# Mutating a minibinder against Buchnera shikimate dehydrogenase

The starting design is a 90-residue minibinder that sits on shikimate dehydrogenase (NADP(+)) from Buchnera aphidicola, mainly through helix 1 and strand 4. Every structure and binding verdict here comes from computation rather than experiment.

Target: MQNSKYCEKKIHIALFGNPIEHSLSPLIHKNFSKEIKINYNYNSFLCTKSNFFVIVKNFFQNGGFGCNITVPFKKKSFQISNKNTKYVKISNSVNVLKKSSNNNIIGYNTDGIGLIYDLNRLKYITENSFILILGSGGAVYSIVYHLLKKKCCIFILNRTISKSCILVNKFKKFGKIFVFDKNLYTKKFDIIINATSCGLYNFSPKFPKNLIFPNTKCYDISYSKNKKLTPFLSTCRDLGSRKYSDGLGMLVAQAAYSCYIWFNILPNIKKNINLLKSII

Starting binder: DAELVIRPVLLLIASEQDEPGPARENARRVLDGLRDEGFDDARVLSAAVTTDAATNTVTLSLAFDVEGRTIRASLRRDLKTGITRREITS

Here is the predicted structure of the unmutated complex.
Amino acid sequence: MQNSKYCEKKIHIALFGNPIEHSLSPLIHKNFSKEIKINYNYNSFLCTKSNFFVIVKNFFQNGGFGCNITVPFKKKSFQISNKNTKYVKISNSVNVLKKSSNNNIIGYNTDGIGLIYDLNRLKYITENSFILILGSGGAVYSIVYHLLKKKCCIFILNRTISKSCILVNKFKKFGKIFVFDKNLYTKKFDIIINATSCGLYNFSPKFPKNLIFPNTKCYDISYSKNKKLTPFLSTCRDLGSRKYSDGLGMLVAQAAYSCYIWFNILPNIKKNINLLKSII
Amino acid sequence: DAELVIRPVLLLIASEQDEPGPARENARRVLDGLRDEGFDDARVLSAAVTTDAATNTVTLSLAFDVEGRTIRASLRRDLKTGITRREITS
């Protein structure tokens, strides 16, 4: 290979979002880069509503290979991609972009498969599970299709009921999904998933407390550092749940799936979950 | 854009299995994905799981006929490291 030493360049991957300064994704990808022996960086870029499209397009024009998109830009990033997977077409939500050899920008979403991985690893979910999801924001749009494909029965509880209705109407053609109504619900949930941002403000989302039993699985897609429980999980433990977890495993899994999309190599997810837990 | 369908299904297969499941079931999952996206004439040409003790690897190998074109796909898992590598050629 002529000039191979001169042509060896570091591959550029970016994270775009607001906020991004406390993201664990750069640490995770630094470890992946070593593990899979592909020399790539993972740089975070704080974006605004007005500059998001320009920053992302300039990144790809200047040799960017791929990126992750986080809150609040996952729906806006759908407008950047010109080819999309089936799930992205359904959800209109993108957390991974990749530039192909034909200069197409392909949109993917790894949040849903990341959640499925972590729920399966924890043995929290089975086919036909009854699930209560707290929230109806972009994070929920990223995960519900995959849960419906497992034939789960989903109930959505959100403070603003009209947002729950919009989400349910969008996804009801794919399976059993309903707006939660405490006056009509008589069946116990197998799992309660917090998909709200309430933990950023150091409080738990409100939900009927009589839904928690010792075997009720409680999952928060967010996480806390220093082995602390999130406010939601602390509430669930205090109410008697013996089975609870934060979303650190989901974070590592979605990151590994991003790596697979960019480089066709899937890092060892279980090993990296354990590694990340030991560092933070 | 048959590869755009195959890649996510292979990712799902890689993510769900500590050990490869039956080759024919995984081939059917990919075939179902192709037909869902309008590749109605797609068919499975081959499906196999092989183990190589010398490299300590397990490989799922699939081949499909899609619109007269042969697409070959594989997932190779290194049992020591737990790393999985994906290849697609056509």

On binder helix 1, L11 nestles among target I113, Y257 and Y260. Strand 4 pairs backbone to backbone with target N264 and L266, while binder D1 and D36 form salt bridges with target K83 and K86, respectively. All mutations are in the binder, and each mutant is built on and compared with the best design so far, the parent sequence.

## The helices and the neighboring strands

L11Q/G82V is predicted to weaken binding sharply. L11 supplies nonpolar contact with target I113, Y257 and Y260, whereas G82 only grazes target L266 and N268. The mutant cannot be placed reliably. A polar amide probably suits that greasy patch poorly, though the valine may share the blame.

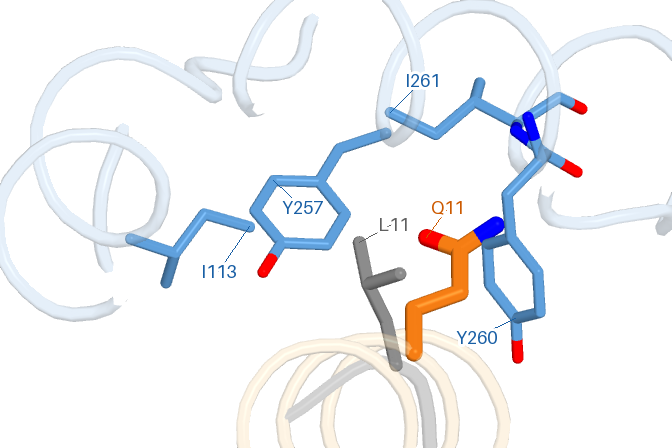
L11Q overlaid on the parent's pose near target I113, Y257, Y260 and I261, with the old side chain gray, the new one orange and target residues blue. Only one of the repeated predictions is pictured each time, with dashes for its possible hydrogen bonds; the text follows the consensus of the predictions, so the two can differ.

D36V is modelled as a large step back from the parent sequence. Valine cannot replace the aspartate's salt bridge to target K86, and no dependable pose emerges. Since this is a lone mutation, that charge pair looks important.

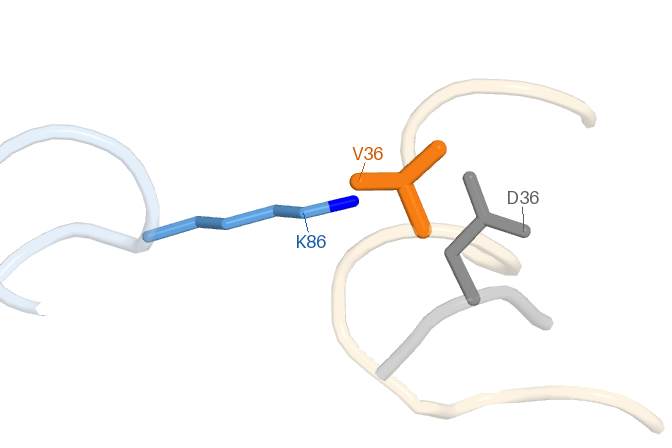
D36V overlaid on the parent's pose beside target K86.

With R7F/G82T, predicted affinity is much lower. Both positions go from glancing to real contact: F7 rests against target Y108, and T82 hydrogen bonds to target N268. However, binder L11 loses its backbone hydrogen bond to target Y260, so helix 1 may be seated less well.

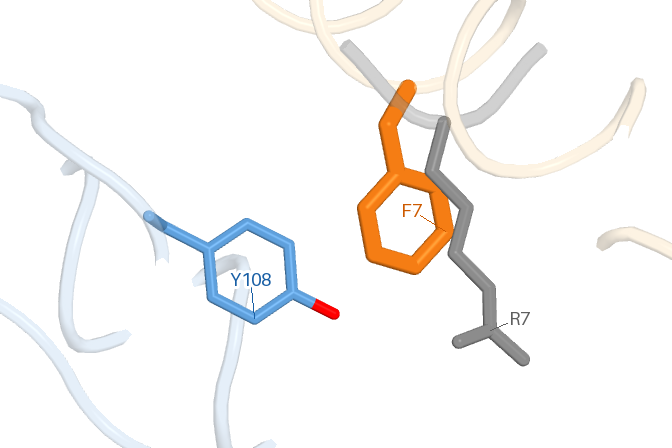
R7F beside target Y108.

The expected consequence of P8K/L10I/D18E is far weaker binding. Originally, P8 skims target T85, L10 skims target Y260, and D18 has no consistent partner. The mutant has no trustworthy pose to inspect. Repulsion between the new lysine and target K86 is plausible, but the three mutations cannot be separated.

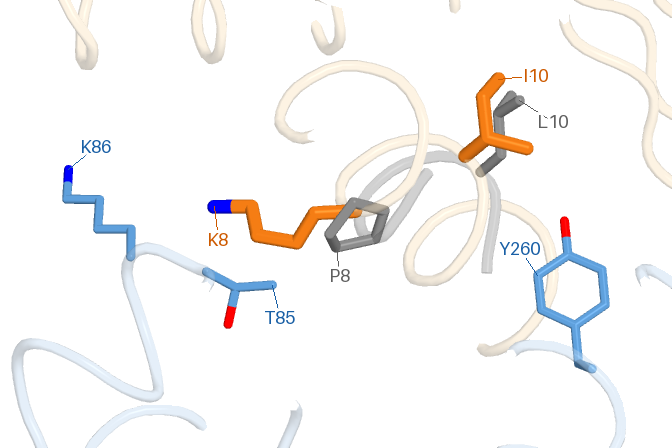
P8K and L10I with target T85, K86 and Y260.

L10F/L75W falls behind the parent sequence in the predictions. Both leucines only brush target Y260, whereas F10 packs against it and W75 hydrogen bonds to it. Binder L4 and R7 also gain contacts. The backbone bond from L11 to target Y260 disappears again, which may outweigh those additions.

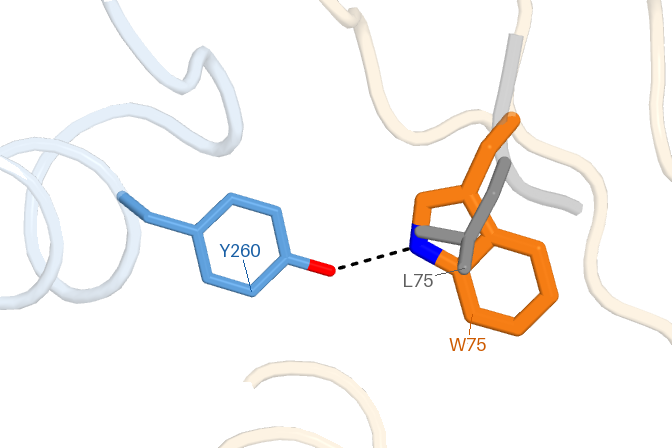
L75W beside target Y260.

For P8E, predicted affinity is higher, and this mutant becomes the parent sequence. Glutamate settles against target T85, which proline hardly reaches. Restoring a backbone NH may help helix 1, and an acid should be comfortable near target K86.

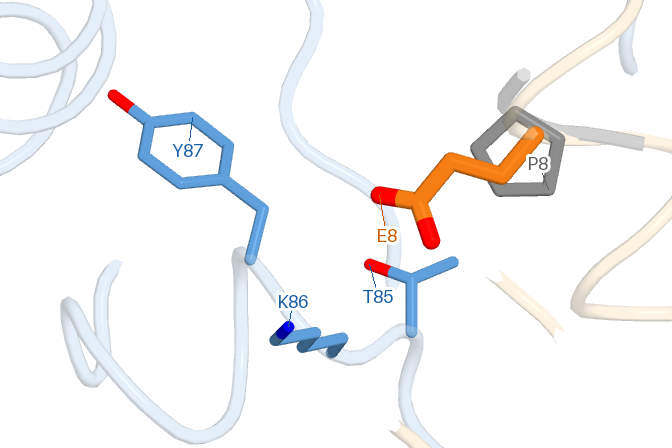
P8E with target T85, K86 and Y87.

## Helix 1 and strand 4 around the target's tyrosines

L4Y/T84M results in weaker computed binding. In the parent, L4 lies against target I106 and Y108. Tyrosine keeps both, and also touches target T85 and hydrogen bonds to its backbone. M84 retains the strand pairing with target L266 and adds packing there. Yet the salt bridges from binder D1 and D36 vanish, possibly the price of accommodating larger side chains.

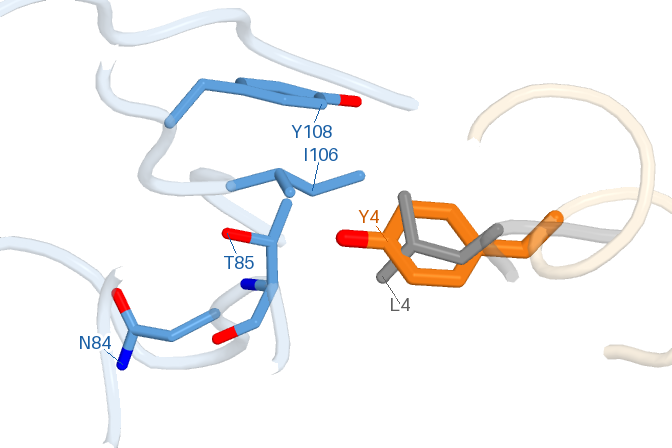
L4Y among target N84, T85, I106 and Y108.

L10P is a predicted regression. Leucine's faint contact with target Y260 gives way to proline packing against target I113, and binder R86 gains a hydrogen bond to the target Y260 backbone. These contacts don't explain the decline, though proline could strain the helix.

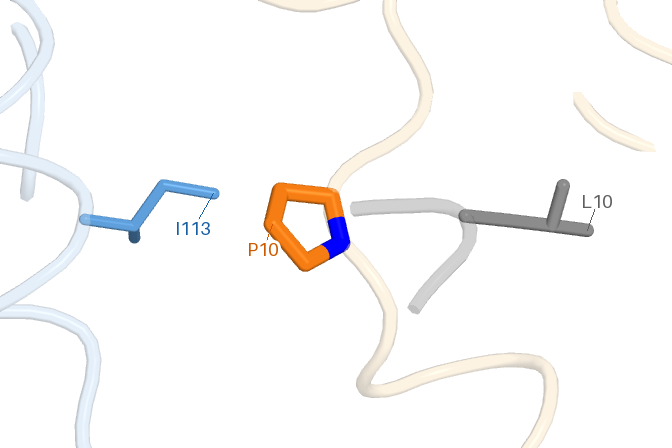
L10P near target I113, with the parent superimposed on the mutant's pose.

The L12P/R86Y mutant has higher modelled affinity, so both mutations carry forward. Position 12 stays peripheral, grazing target Y257 instead of I113. Y86 keeps the arginine's packing against target Y260 and N264 and its backbone pairing, but drops the additional hydrogen bond to N264. Elsewhere, binder R7 engages target Y108 and N264, and E8 hydrogen bonds to target T85. Helix 1 may be settling better, although neither mutation can take sole credit.

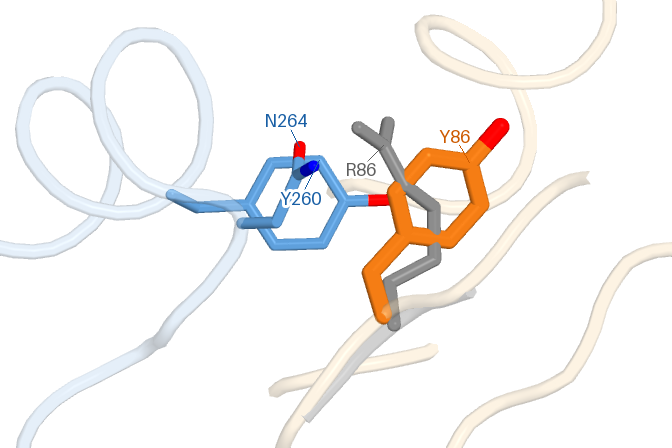
R86Y with target Y260 and N264.

A14L/G82E is expected to weaken binding. L14 keeps alanine's contact with target Y260 and extends to L266, while E82 firms up glycine's marginal contact with target N268. Despite other gains along the helix, binder L11 lets go of target I261, and S15 loses target Y117 and its hydrogen bond to Y257. The added bulk may displace these neighbors.

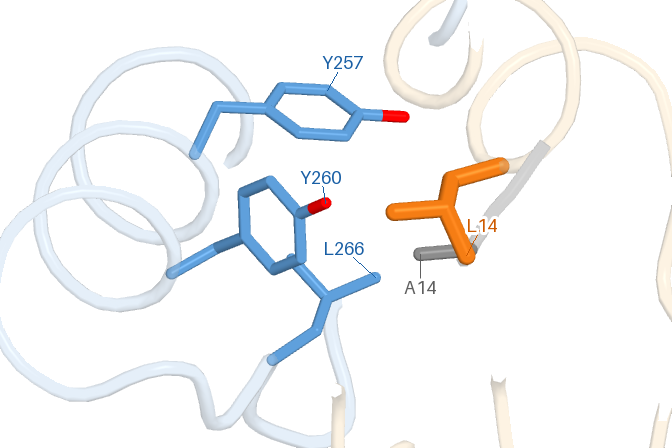
A14L with target Y257, Y260 and L266.

I83L/Y86R comes out about level in the predictions, so the parent sequence stays. L83 keeps isoleucine's contact with target E35 and adds I265 and P267. The restored arginine preserves the backbone pairing and regains its hydrogen bond to target N264, while binder R7 loses its hold on target N264 and Y108. The gains and losses may simply cancel.

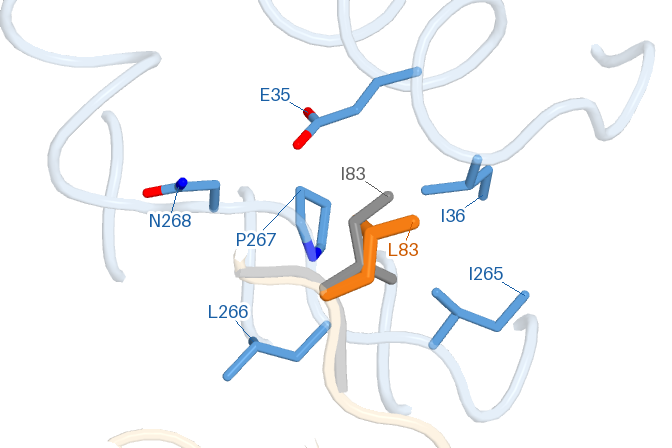
I83L among target E35, I36, I265, L266, P267 and N268.

With S15F/G82Y, computed affinity is lower. Serine touches target Y117 and Y257 and hydrogen bonds to the latter. Phenylalanine keeps the packing and reaches target L266, but cannot make that bond. Y82 leans on target N268, and binder A14 loses target Y260. Either the missing hydroxyl or crowding could contribute.

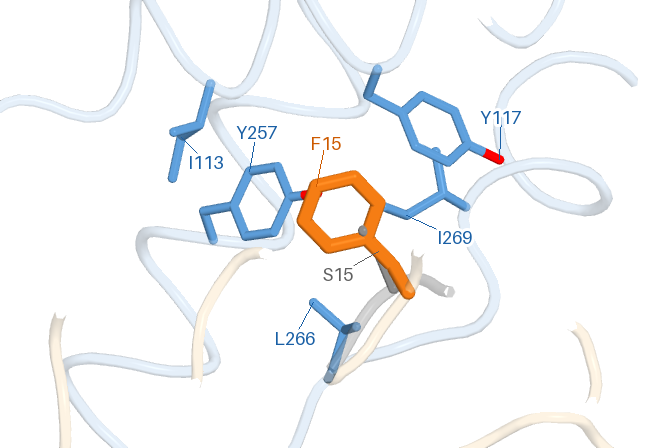
S15F among target I113, Y117, Y257, L266 and I269.

## The patch around target Y108 and the flanking contacts

The predicted effect of L4T is weaker binding. Leucine spans target T85, I106 and Y108, while the shorter, more polar threonine finds no lasting contact. The salt bridge from binder D1 to target K83 also goes, as does the hydrogen bond from E8 to target T85. Leucine appears to hold this end of the helix down.

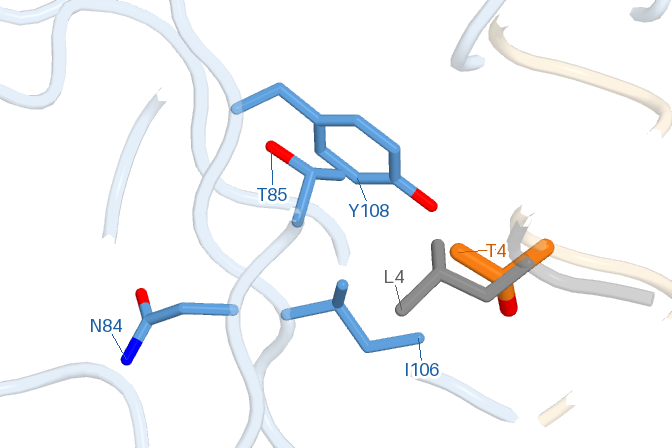
L4T with target N84, T85, I106 and Y108.

L4H also trails the parent sequence in modelled binding. Of leucine's partners, histidine retains only target Y108. Binder D1 again loses its salt bridge, and E8 loses its bond to the target K86 backbone. A flat, polar ring probably fills this site less well than a branched hydrocarbon.

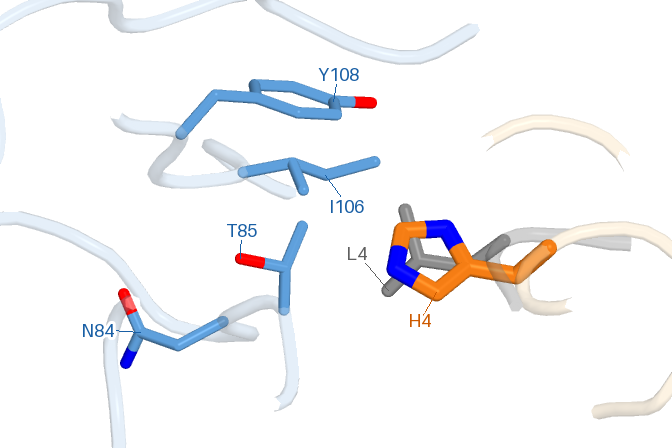
L4H with target N84, T85, I106 and Y108.

For R7Q/E19F/R24E, expected affinity is higher, and all three mutations join the parent sequence. R7 touches target Y108 and hydrogen bonds to N264, but sits near the like charge of target K98. Neutral glutamine packs against target Y108 and Y260, with a hydrogen bond to the former and a backbone hydrogen bond to the latter. Positions 19 and 24 make no stable target contact before or after, so R7Q is the likeliest contributor, although it is never tested alone.

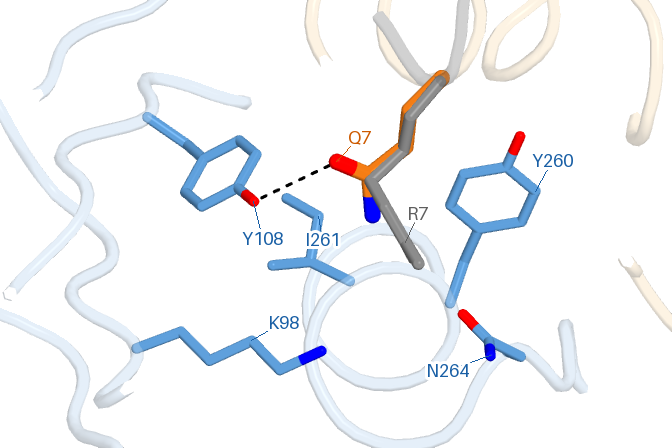
R7Q among target K98, Y108, Y260, I261 and N264.

E37Q/Y86F roughly preserves predicted binding and is not carried forward. Q37 still rests against target K86 but gives up the salt bridge to target K89, and binder Q7 loses its packing with target Y108. F86 reproduces tyrosine's contacts with target Y260 and N264. Neither that salt bridge nor the tyrosine hydroxyl seems essential.

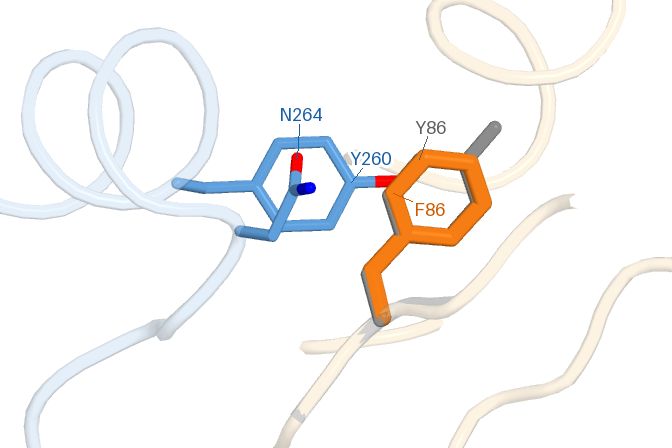
Y86F with target Y260 and N264.

L4F/L10R/D36G is a large computed setback. The pose shifts, and none of the new residues holds a steady contact. Gone are the L4 packing, the light touch of L10 on target Y260, the D36 salt bridge to target K86, and the bonds from Q7 to target Y108 and Y260. Losing the aspartate echoes D36V, but any of the three could contribute.

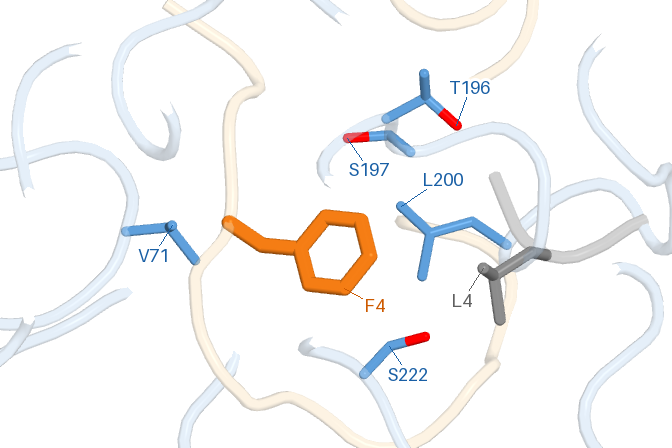
L4F with target V71, T196, S197, L200 and S222, with the parent superimposed on the mutant's pose.

## The whole interface

The best design carries R7Q/P8E/L12P/E19F/R24E/R86Y. It has a confidently modelled interface and is predicted to bind far better than the start.

Final binder: DAELVIQEVLLPIASEQDFPGPAEENARRVLDGLRDEGFDDARVLSAAVTTDAATNTVTLSLAFDVEGRTIRASLRRDLKTGITRYEITS

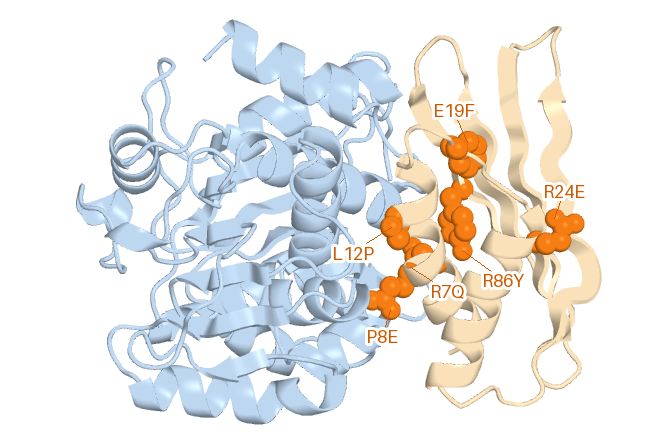
The final complex, with the target pale blue, the binder pale orange and side chains that differ from the start as orange spheres.

Along binder helix 1, the predictions favor leucine at 4 against target T85, I106 and Y108, and leucine at 11 against target I113, Y257, Y260 and I261. Between them, they favor a neutral hydrogen bonder at 7 and glutamate at 8, which bonds to target T85 and the backbone of K86 and Y87. Small residues appear to suit 14 and 15, with the serine hydroxyl reaching target Y257.

Around that helix, the favored designs keep binder D36 paired with target K86, binder D1 with target K83, and the backbone of binder positions 84 and 86 with target L266 and N264. Position 86 seems to accept tyrosine, phenylalanine or arginine.

The predictions argue against removing the acid at 36 or putting small or polar residues at 4. More tentatively, because the evidence comes from combined mutations, they disfavor a polar residue at 11, positive charge at 7 or 8, and added bulk at 14, 15 or 82.